# A nanobody against the SseB C-terminal domain

The starting design is a 113-residue nanobody directed at an SseB protein C-terminal domain-containing protein from Pseudomonadaceae. It sits with CDR2 running along an exposed target strand and resting against the neighbouring helix, while CDR1 and the framework add contacts at the edges. All structures and outcomes here come from computation, and none from experiment.

Target sequence: MSSTIHSTHYADSPDLALAALRHPTLEQALSSACAQLAVREAYLAALRDPAIGPQPRLLLAISGADVRGQRRLAALVAELLPDEVELDLIELADDNLSRAVRERCQAFYCA

Starting design: QVQLQESGGGLVQAGGSLRLSCAASGNISSIKFVGWYRQAPGKEREFVAAILNGRVRQYADSVKGRFTISRDNAKNTVYLQMNSLKPEDTAVYYCASMNGKYWGQGTQVTVSS

Predicted structure:
Amino acid sequence: MSSTIHSTHYADSPDLALAALRHPTLEQALSSACAQLAVREAYLAALRDPAIGPQPRLLLAISGADVRGQRRLAALVAELLPDEVELDLIELADDNLSRAVRERCQAFYCA
Amino acid sequence: QVQLQESGGGLVQAGGSLRLSCAASGNISSIKFVGWYRQAPGKEREFVAAILNGRVRQYADSVKGRFTISRDNAKNTVYLQMNSLKPEDTAVYYCASMNGKYWGQGTQVTVSS
Repeated sequence: MSSTIHSTHYADSPDLALAALRHPTLEQALSSACAQLAVREAYLAALRDPAIGPQPRLLLAISGADVRGQRRLAALVAELLPDEVELDLIELADDNLSRAVRERCQAFYCA
Repeated sequence: QVQLQESGGGLVQAGGSLRLSCAASGNISSIKFVGWYRQAPGKEREFVAAILNGRVRQYADSVKGRFTISRDNAKNTVYLQMNSLKPEDTAVYYCASMNGKYWGQGTQVTVSS
């Protein structure tokens, strides 16, 4: 079946290139917003994916907030980061990336 | 006043790809936020992805890793690249601006097995 073929490809894939990020000023500003927006956990990380490009992508991973709260958090991030810096905001879920974030990174915010 | 126009919908087989476009006309300053939403028959409209200030991206859990939102700043056009499409992605897709104040008319995406 197709899932067997996909399992073989996944087993040959390289490990996630995920690194925790520490940015005390950004973390402090975001933590205040997280408290107001019912965020449960929040992490900053860098994700390197050679298939996309040589530069790491910045990641803000959170749990607890609904889509509206996530959007308000994304808007704050956009005000705080330099214009050249891109970032992906994702919701933590039951998937490999989310597990890697929880295992390899330290939450800068916990409710 | 802003007018939004979606394009790029169509019929595609499962596992295929499609790229939707959202072109804005009128007041350019209102395109700072663009979101994609979708509605299947008999279901409530749901959030898919958004881009804020052209550089902060937000995705629904059901599409992360498969869909990518991007913006061409010169054209004030926002794209939704949809890869690894599933029949569950079948819906009318809408783009919206200004926290849902302006909506396009929608473009149909149909994913067949």

Numbering is sequential along each chain and follows no antibody scheme. Binder Arg55 and Arg57 pair backbone to backbone with the target strand at Leu87 and Leu89. Binder Phe33, Phe47, Leu52, Val56 and Gln58 cover the target helix between Val67 and Ala78, and binder Lys64 forms a salt bridge with target Asp95. Each candidate is built from the best design so far, called the incumbent, and compared with it.

## CDR2 along the target strand

Candidate 1 is Arg55Glu/Arg57Leu. Binder Arg55 hydrogen-bonds to the backbone of target Ala78, Leu81, Pro82 and Val85, where the helix ends in a loop. Binder Arg57 forms salt bridges with target Glu86 and Asp88. In this variant, the predicted bond with the target is far weaker than in the incumbent. No reliable pose emerges, but losing two positive charges and adding a negative one probably suits this acidic surface poorly.

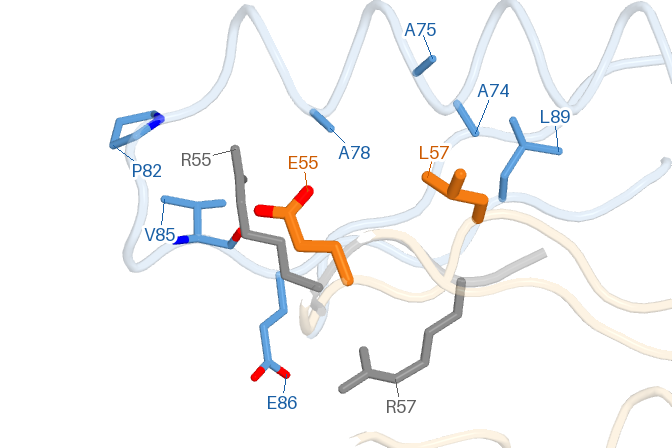
Arg55Glu/Arg57Leu laid onto the earlier pose near target Ala78, Glu86 and Leu89, with old side chains gray, new ones orange and target residues blue. Only one of the repeated predictions is pictured each time, with dashes for its possible hydrogen bonds; the text counts only contacts that most of the models share.

Candidate 2 is Arg55Met/Asn99Trp. Besides its hydrogen bonds, binder Arg55 lies against target Ala78, Asp83 and Glu86, while Asn99 in CDR3 only grazes target Arg71. Against the target, the variant is predicted to perform far worse than the incumbent. It cannot be placed with confidence. Methionine's side chain cannot donate hydrogen bonds to the loop and tryptophan adds considerable bulk, so either could be responsible.

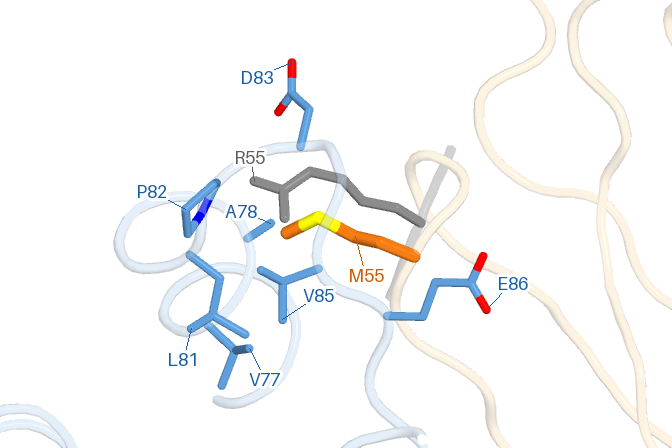
Arg55Met beside target Ala78, Leu81, Pro82 and Asp83.

Candidate 3 is Val56Gln/Arg57Leu. Binder Val56 rests on target Ala74 and Ala78, next to the salt bridges of binder Arg57. For this variant, the predicted binding affinity declines, and the starting design remains the incumbent. There is no dependable pose to inspect. A longer polar side chain may fit the alanine surface badly, and leucine cannot replace arginine's charge.

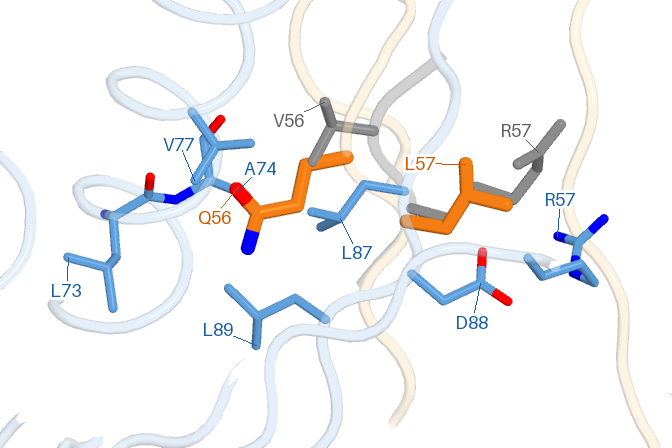
Val56Gln/Arg57Leu laid onto the earlier pose near target Ala74, Val77 and Asp88.

## The helix face and the acidic patch

Candidate 4 is Leu52Ile, at a CDR2 position that touches target Ala74 and Ala75. With Leu52Ile in place, the binder is predicted to outperform the incumbent, and the mutation is carried forward. Isoleucine touches the same alanines, so the contacts do not explain the gain. Its branching close to the backbone may give a better fit.

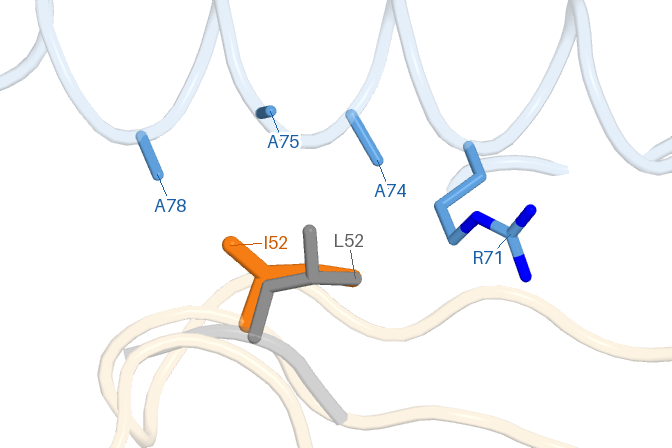
Leu52Ile against target Arg71, Ala74, Ala75 and Ala78.

Candidate 5 is Phe33Val/Arg55Lys. Phe33 in CDR1 leans on target Arg71. In this incumbent, binder Arg55 hydrogen-bonds to the backbone of target Ala78 and Leu81 and forms a salt bridge with Asp83. In the variant, the modelled bond with the target is stronger, and both mutations are kept.

Lys55 preserves those polar contacts, and Val33 still reaches target Arg71. That arginine gains packing from binder Ile52 and a hydrogen bond from Gln58, while losing one from Tyr37. The smaller valine may let it settle differently, although neither mutation can be credited alone.

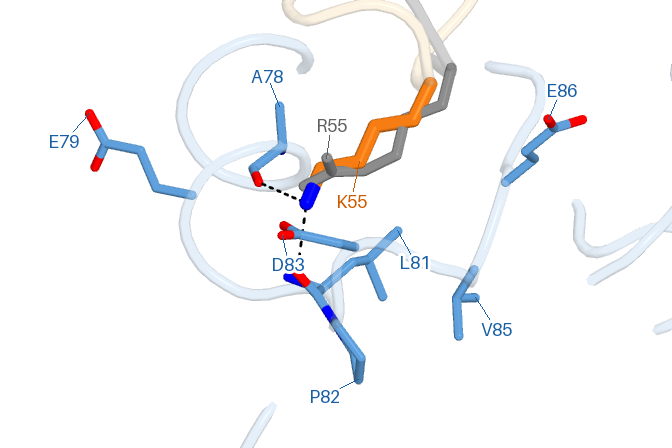
Arg55Lys beside target Ala78, Leu81 and Asp83.

Candidate 6 is Arg57Ser. Binder Arg57 lies across target Glu86 and Asp88 and pairs with both charges, despite the target's own Arg57 nearby. The variant performs far worse than the incumbent in the prediction, and no credible pose is found. This single mutation shows that the arginine matters, probably because its salt bridges outweigh the nearby repulsion.

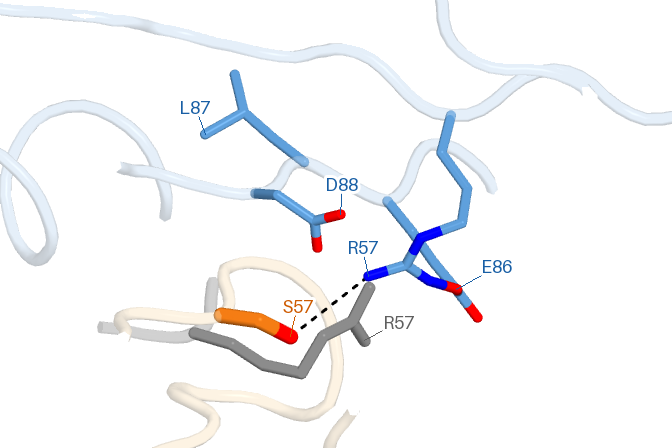
Binder Arg57Ser opposite target Arg57, Glu86, Leu87 and Asp88.

## CDR3 and the CDR2 turn

Candidate 7 is Asn99Glu, at a CDR3 position with no stable target contact in the incumbent. The computed binding affinity improves, and this design becomes the incumbent. Glu99 makes no stable contact either, leaving the gain without a direct explanation. Longer-range attraction to target Arg71 is one possibility.

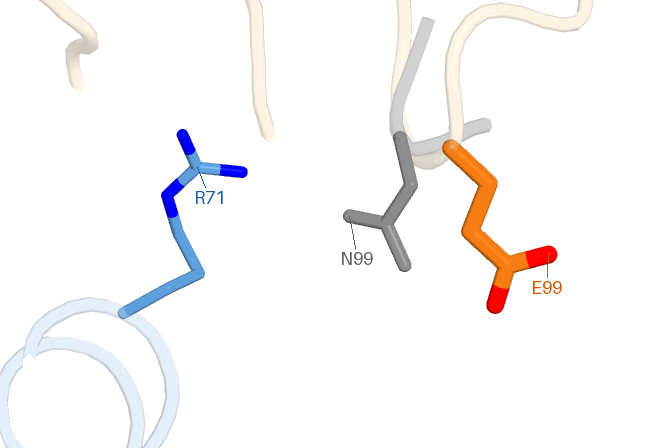
Asn99Glu shown with target Arg71.

Candidate 8 is Asn53Ser/Lys55Ser. Binder Asn53 touches target Ala78, while Lys55 holds the target backbone at the helix end and pairs with Asp83. With both serines in place, the binder roughly matches the incumbent in the prediction, and neither is adopted. Ser53 only brushes target Ala78, and Ser55 keeps just the backbone pairing with target Leu87. The lysine's side-chain contacts appear dispensable, at least alongside Ser53.

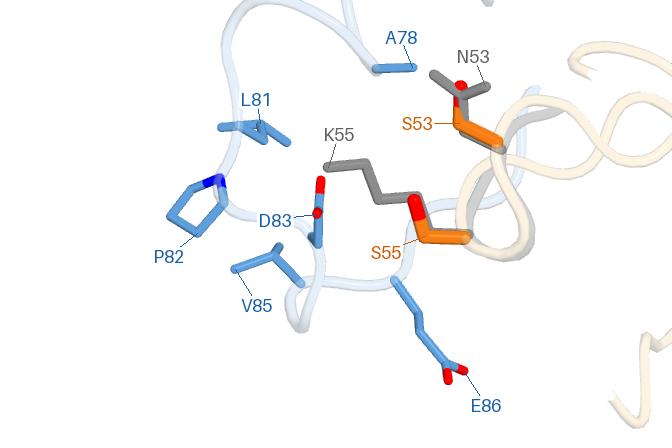
Asn53Ser/Lys55Ser near target Ala78, Asp83 and Glu86.

## The two flanks of CDR2

Candidate 9 is Ala50Glu/Arg57Tyr. Binder Ala50 is in glancing contact with target Arg71, and binder Arg57 bridges target Glu86 and Asp88. In this variant, the bond with the target is predicted to be far weaker than in the incumbent.

Glu50 gains a salt bridge with target Arg71. Tyr57 keeps the strand pairing and hydrogen-bonds to target Glu86, but the arginine's salt bridges are gone, as is the hydrogen bond from binder Gln58 to target Val67. The missing positive charge is a likely cause, and crowding at position 50 may add to it.

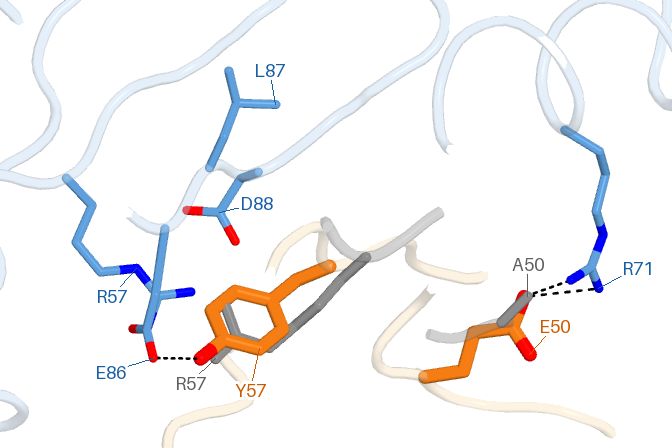
Binder Ala50Glu/Arg57Tyr with target Arg57, Arg71, Glu86 and Asp88.

Candidate 10 is Val56Pro/Tyr59Ile. Binder Val56 sits on target Ala74, Val77 and Ala78, while binder Tyr59 lies against target Asp88 and pairs with the backbone of Leu89. The variant is expected to perform far worse against the target than the incumbent. Its pose is uncertain. Proline lacks a backbone NH and could distort the pairing segment, although removing the tyrosine ring may also contribute.

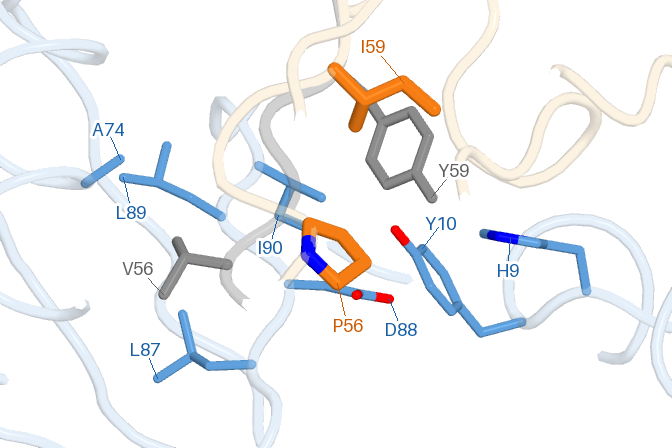
Val56Pro/Tyr59Ile laid onto the earlier pose near target Ala74, Asp88 and Leu89.

Candidate 11 is Ala50Ser, which adds a hydroxyl to a binder side chain that scarcely reaches target Arg71. The predicted binding affinity declines sharply. Ser50 has no lasting target contact, binder Val33 and Ile52 lose their packing against target Arg71, and binder Phe47 loses target Val67. Alanine probably supports these neighbours in a space that tolerates polar groups poorly, which would also fit the Ala50Glu candidate.

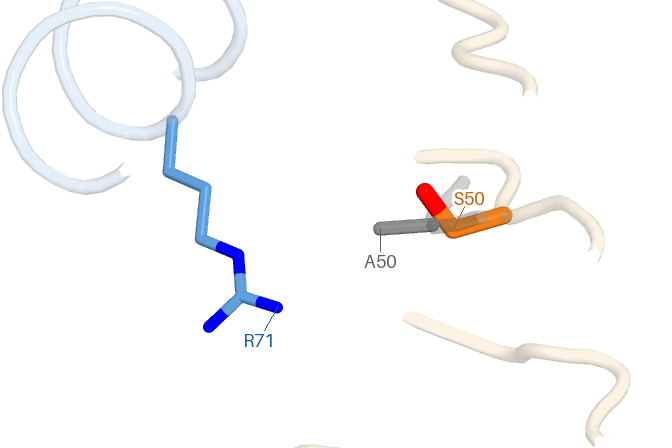
Ala50Ser shown with target Arg71.

## The target loop, the strand and Arg71

Candidate 12 is Lys55Asn/Met98Asn. Binder Lys55 hydrogen-bonds to the backbone of target Ala78 and Leu81 and pairs with Asp83, whereas Met98 in CDR3 has no consistent contact. With both asparagines in place, the binder is predicted to outperform the incumbent and replaces it.

Asn55 gives up the salt bridge and hydrogen-bonds to the backbone of target Pro82, Asp83 and Val85. Binder Glu99 now touches target Arg71 while Val33 no longer does, and binder Asn53 leaves target Ala78. A short amide may suit the loop well, but Asn98 could be acting indirectly despite making no stable contact.

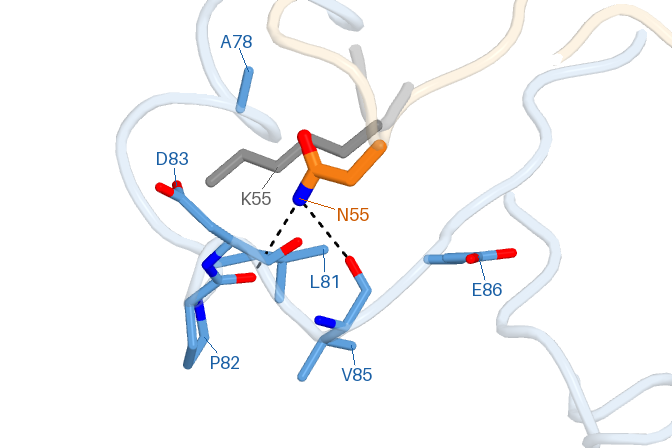
Lys55Asn beside target Pro82, Asp83, Val85 and Glu86.

Candidate 13 is Arg57Trp, replacing the binder's partner for target Glu86 and Asp88 with a large aromatic residue. In this variant, the computed bond with the target is far weaker than in the incumbent. No reliable pose results, suggesting that bulk is no substitute for charge here.

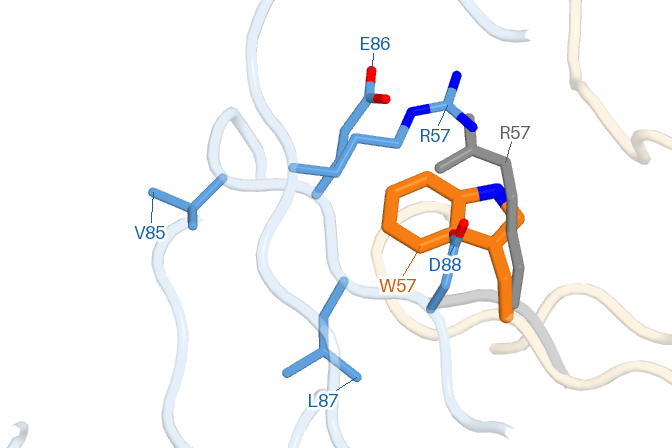
Binder Arg57Trp laid onto the earlier pose near target Arg57, Glu86 and Asp88.

Candidate 14 is Arg57Thr/Tyr59Phe. Both original binder residues lie against target Asp88 and pair with the strand's backbone, and the arginine also supplies its salt bridges. Against the target, the modelled variant performs far worse than the incumbent. The binder shifts, neither new residue holds a contact, and packing on target Val67, Ala74 and Asp83 is lost. The earlier results point to the missing arginine, though the effect of Tyr59Phe is not isolated.

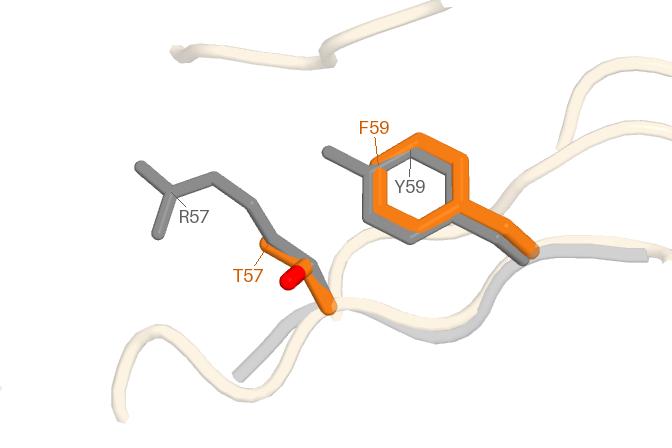
Arg57Thr/Tyr59Phe with the old binder laid onto the new pose and no target residue close enough to draw.

Candidate 15 is Glu99Gln. In the incumbent, binder Glu99 rests against target Arg71 and forms a salt bridge with it. The predicted binding affinity holds about steady, so Glu99 stays. Gln99 makes no persistent contact. Binder Ile52 loses target Ala74 and binder Gln58 loses its hydrogen bond to target Gln70, while binder Asn53 regains target Ala78. The salt bridge seems to add little, so charge alone is unlikely to explain the earlier gain from Asn99Glu.

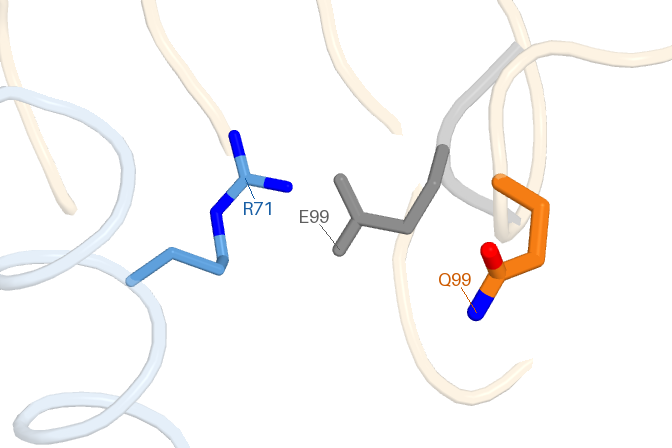
Glu99Gln shown with target Arg71.

Candidate 16 is Asn55Lys/Arg57Ile. Binder Asn55 hydrogen-bonds to the target loop, and binder Arg57 pairs with target Glu86 and Asp88. With these mutations in place, the binder is predicted to underperform the incumbent by a wide margin. Lys55 recovers its earlier polar contacts. Ile57 keeps only its backbone hydrogen bonds, and binder Tyr59 loses its pairing with target Leu89. Since earlier incumbents carry Lys55, removing the arginine probably accounts for most of the drop.

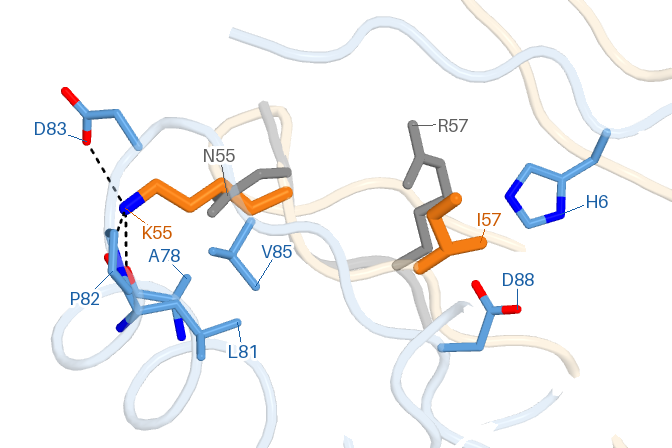
Asn55Lys/Arg57Ile near target Ala78, Leu81, Asp83 and Asp88.

## The whole interface

The best design overall is candidate 12, which carries Phe33Val/Leu52Ile/Arg55Asn/Met98Asn/Asn99Glu relative to the start. It is predicted to bind far better than the starting design, and its interface is modelled with confidence.

Final design: QVQLQESGGGLVQAGGSLRLSCAASGNISSIKVVGWYRQAPGKEREFVAAIINGNVRQYADSVKGRFTISRDNAKNTVYLQMNSLKPEDTAVYYCASNEGKYWGQGTQVTVSS

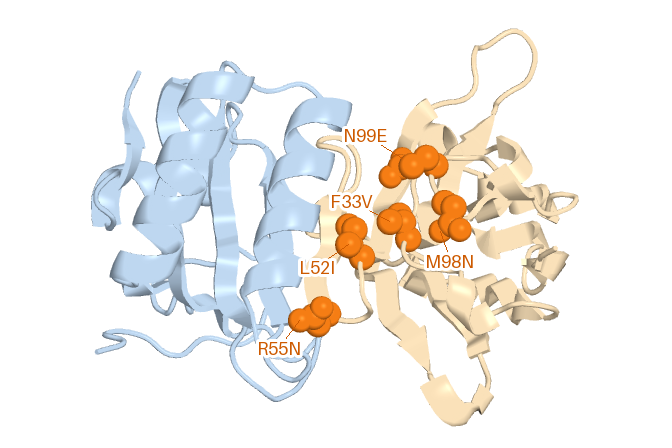
The final complex, with the target pale blue, the binder pale orange and side chains that differ from the start as orange spheres.

The predictions favor a binder whose positions 55, 57 and 59 pair with the backbone of target Leu87 and Leu89, with arginine at 57 reaching target Glu86 and Asp88. Every candidate lacking that arginine fares worse, although no other positive residue is tested there. Binder position 55 is more permissive: asparagine appears in the best design, and arginine, lysine and serine are all accommodated.

Against the target helix, the favored design has hydrophobic Phe47, Ile52 and Val56, with a small alanine at 50 and Gln58 hydrogen-bonding to target Val67, Gln70 and Arg71. At the edges, binder Lys64 pairs with target Asp95, and glutamate or glutamine serves about equally at binder position 99.

The predictions argue most clearly against uncharged residues at binder position 57 and polar ones at 50. Glutamate or methionine at 55, glutamine or proline at 56, replacements of Tyr59 and tryptophan at 99 also warrant caution, though each appears only alongside another mutation.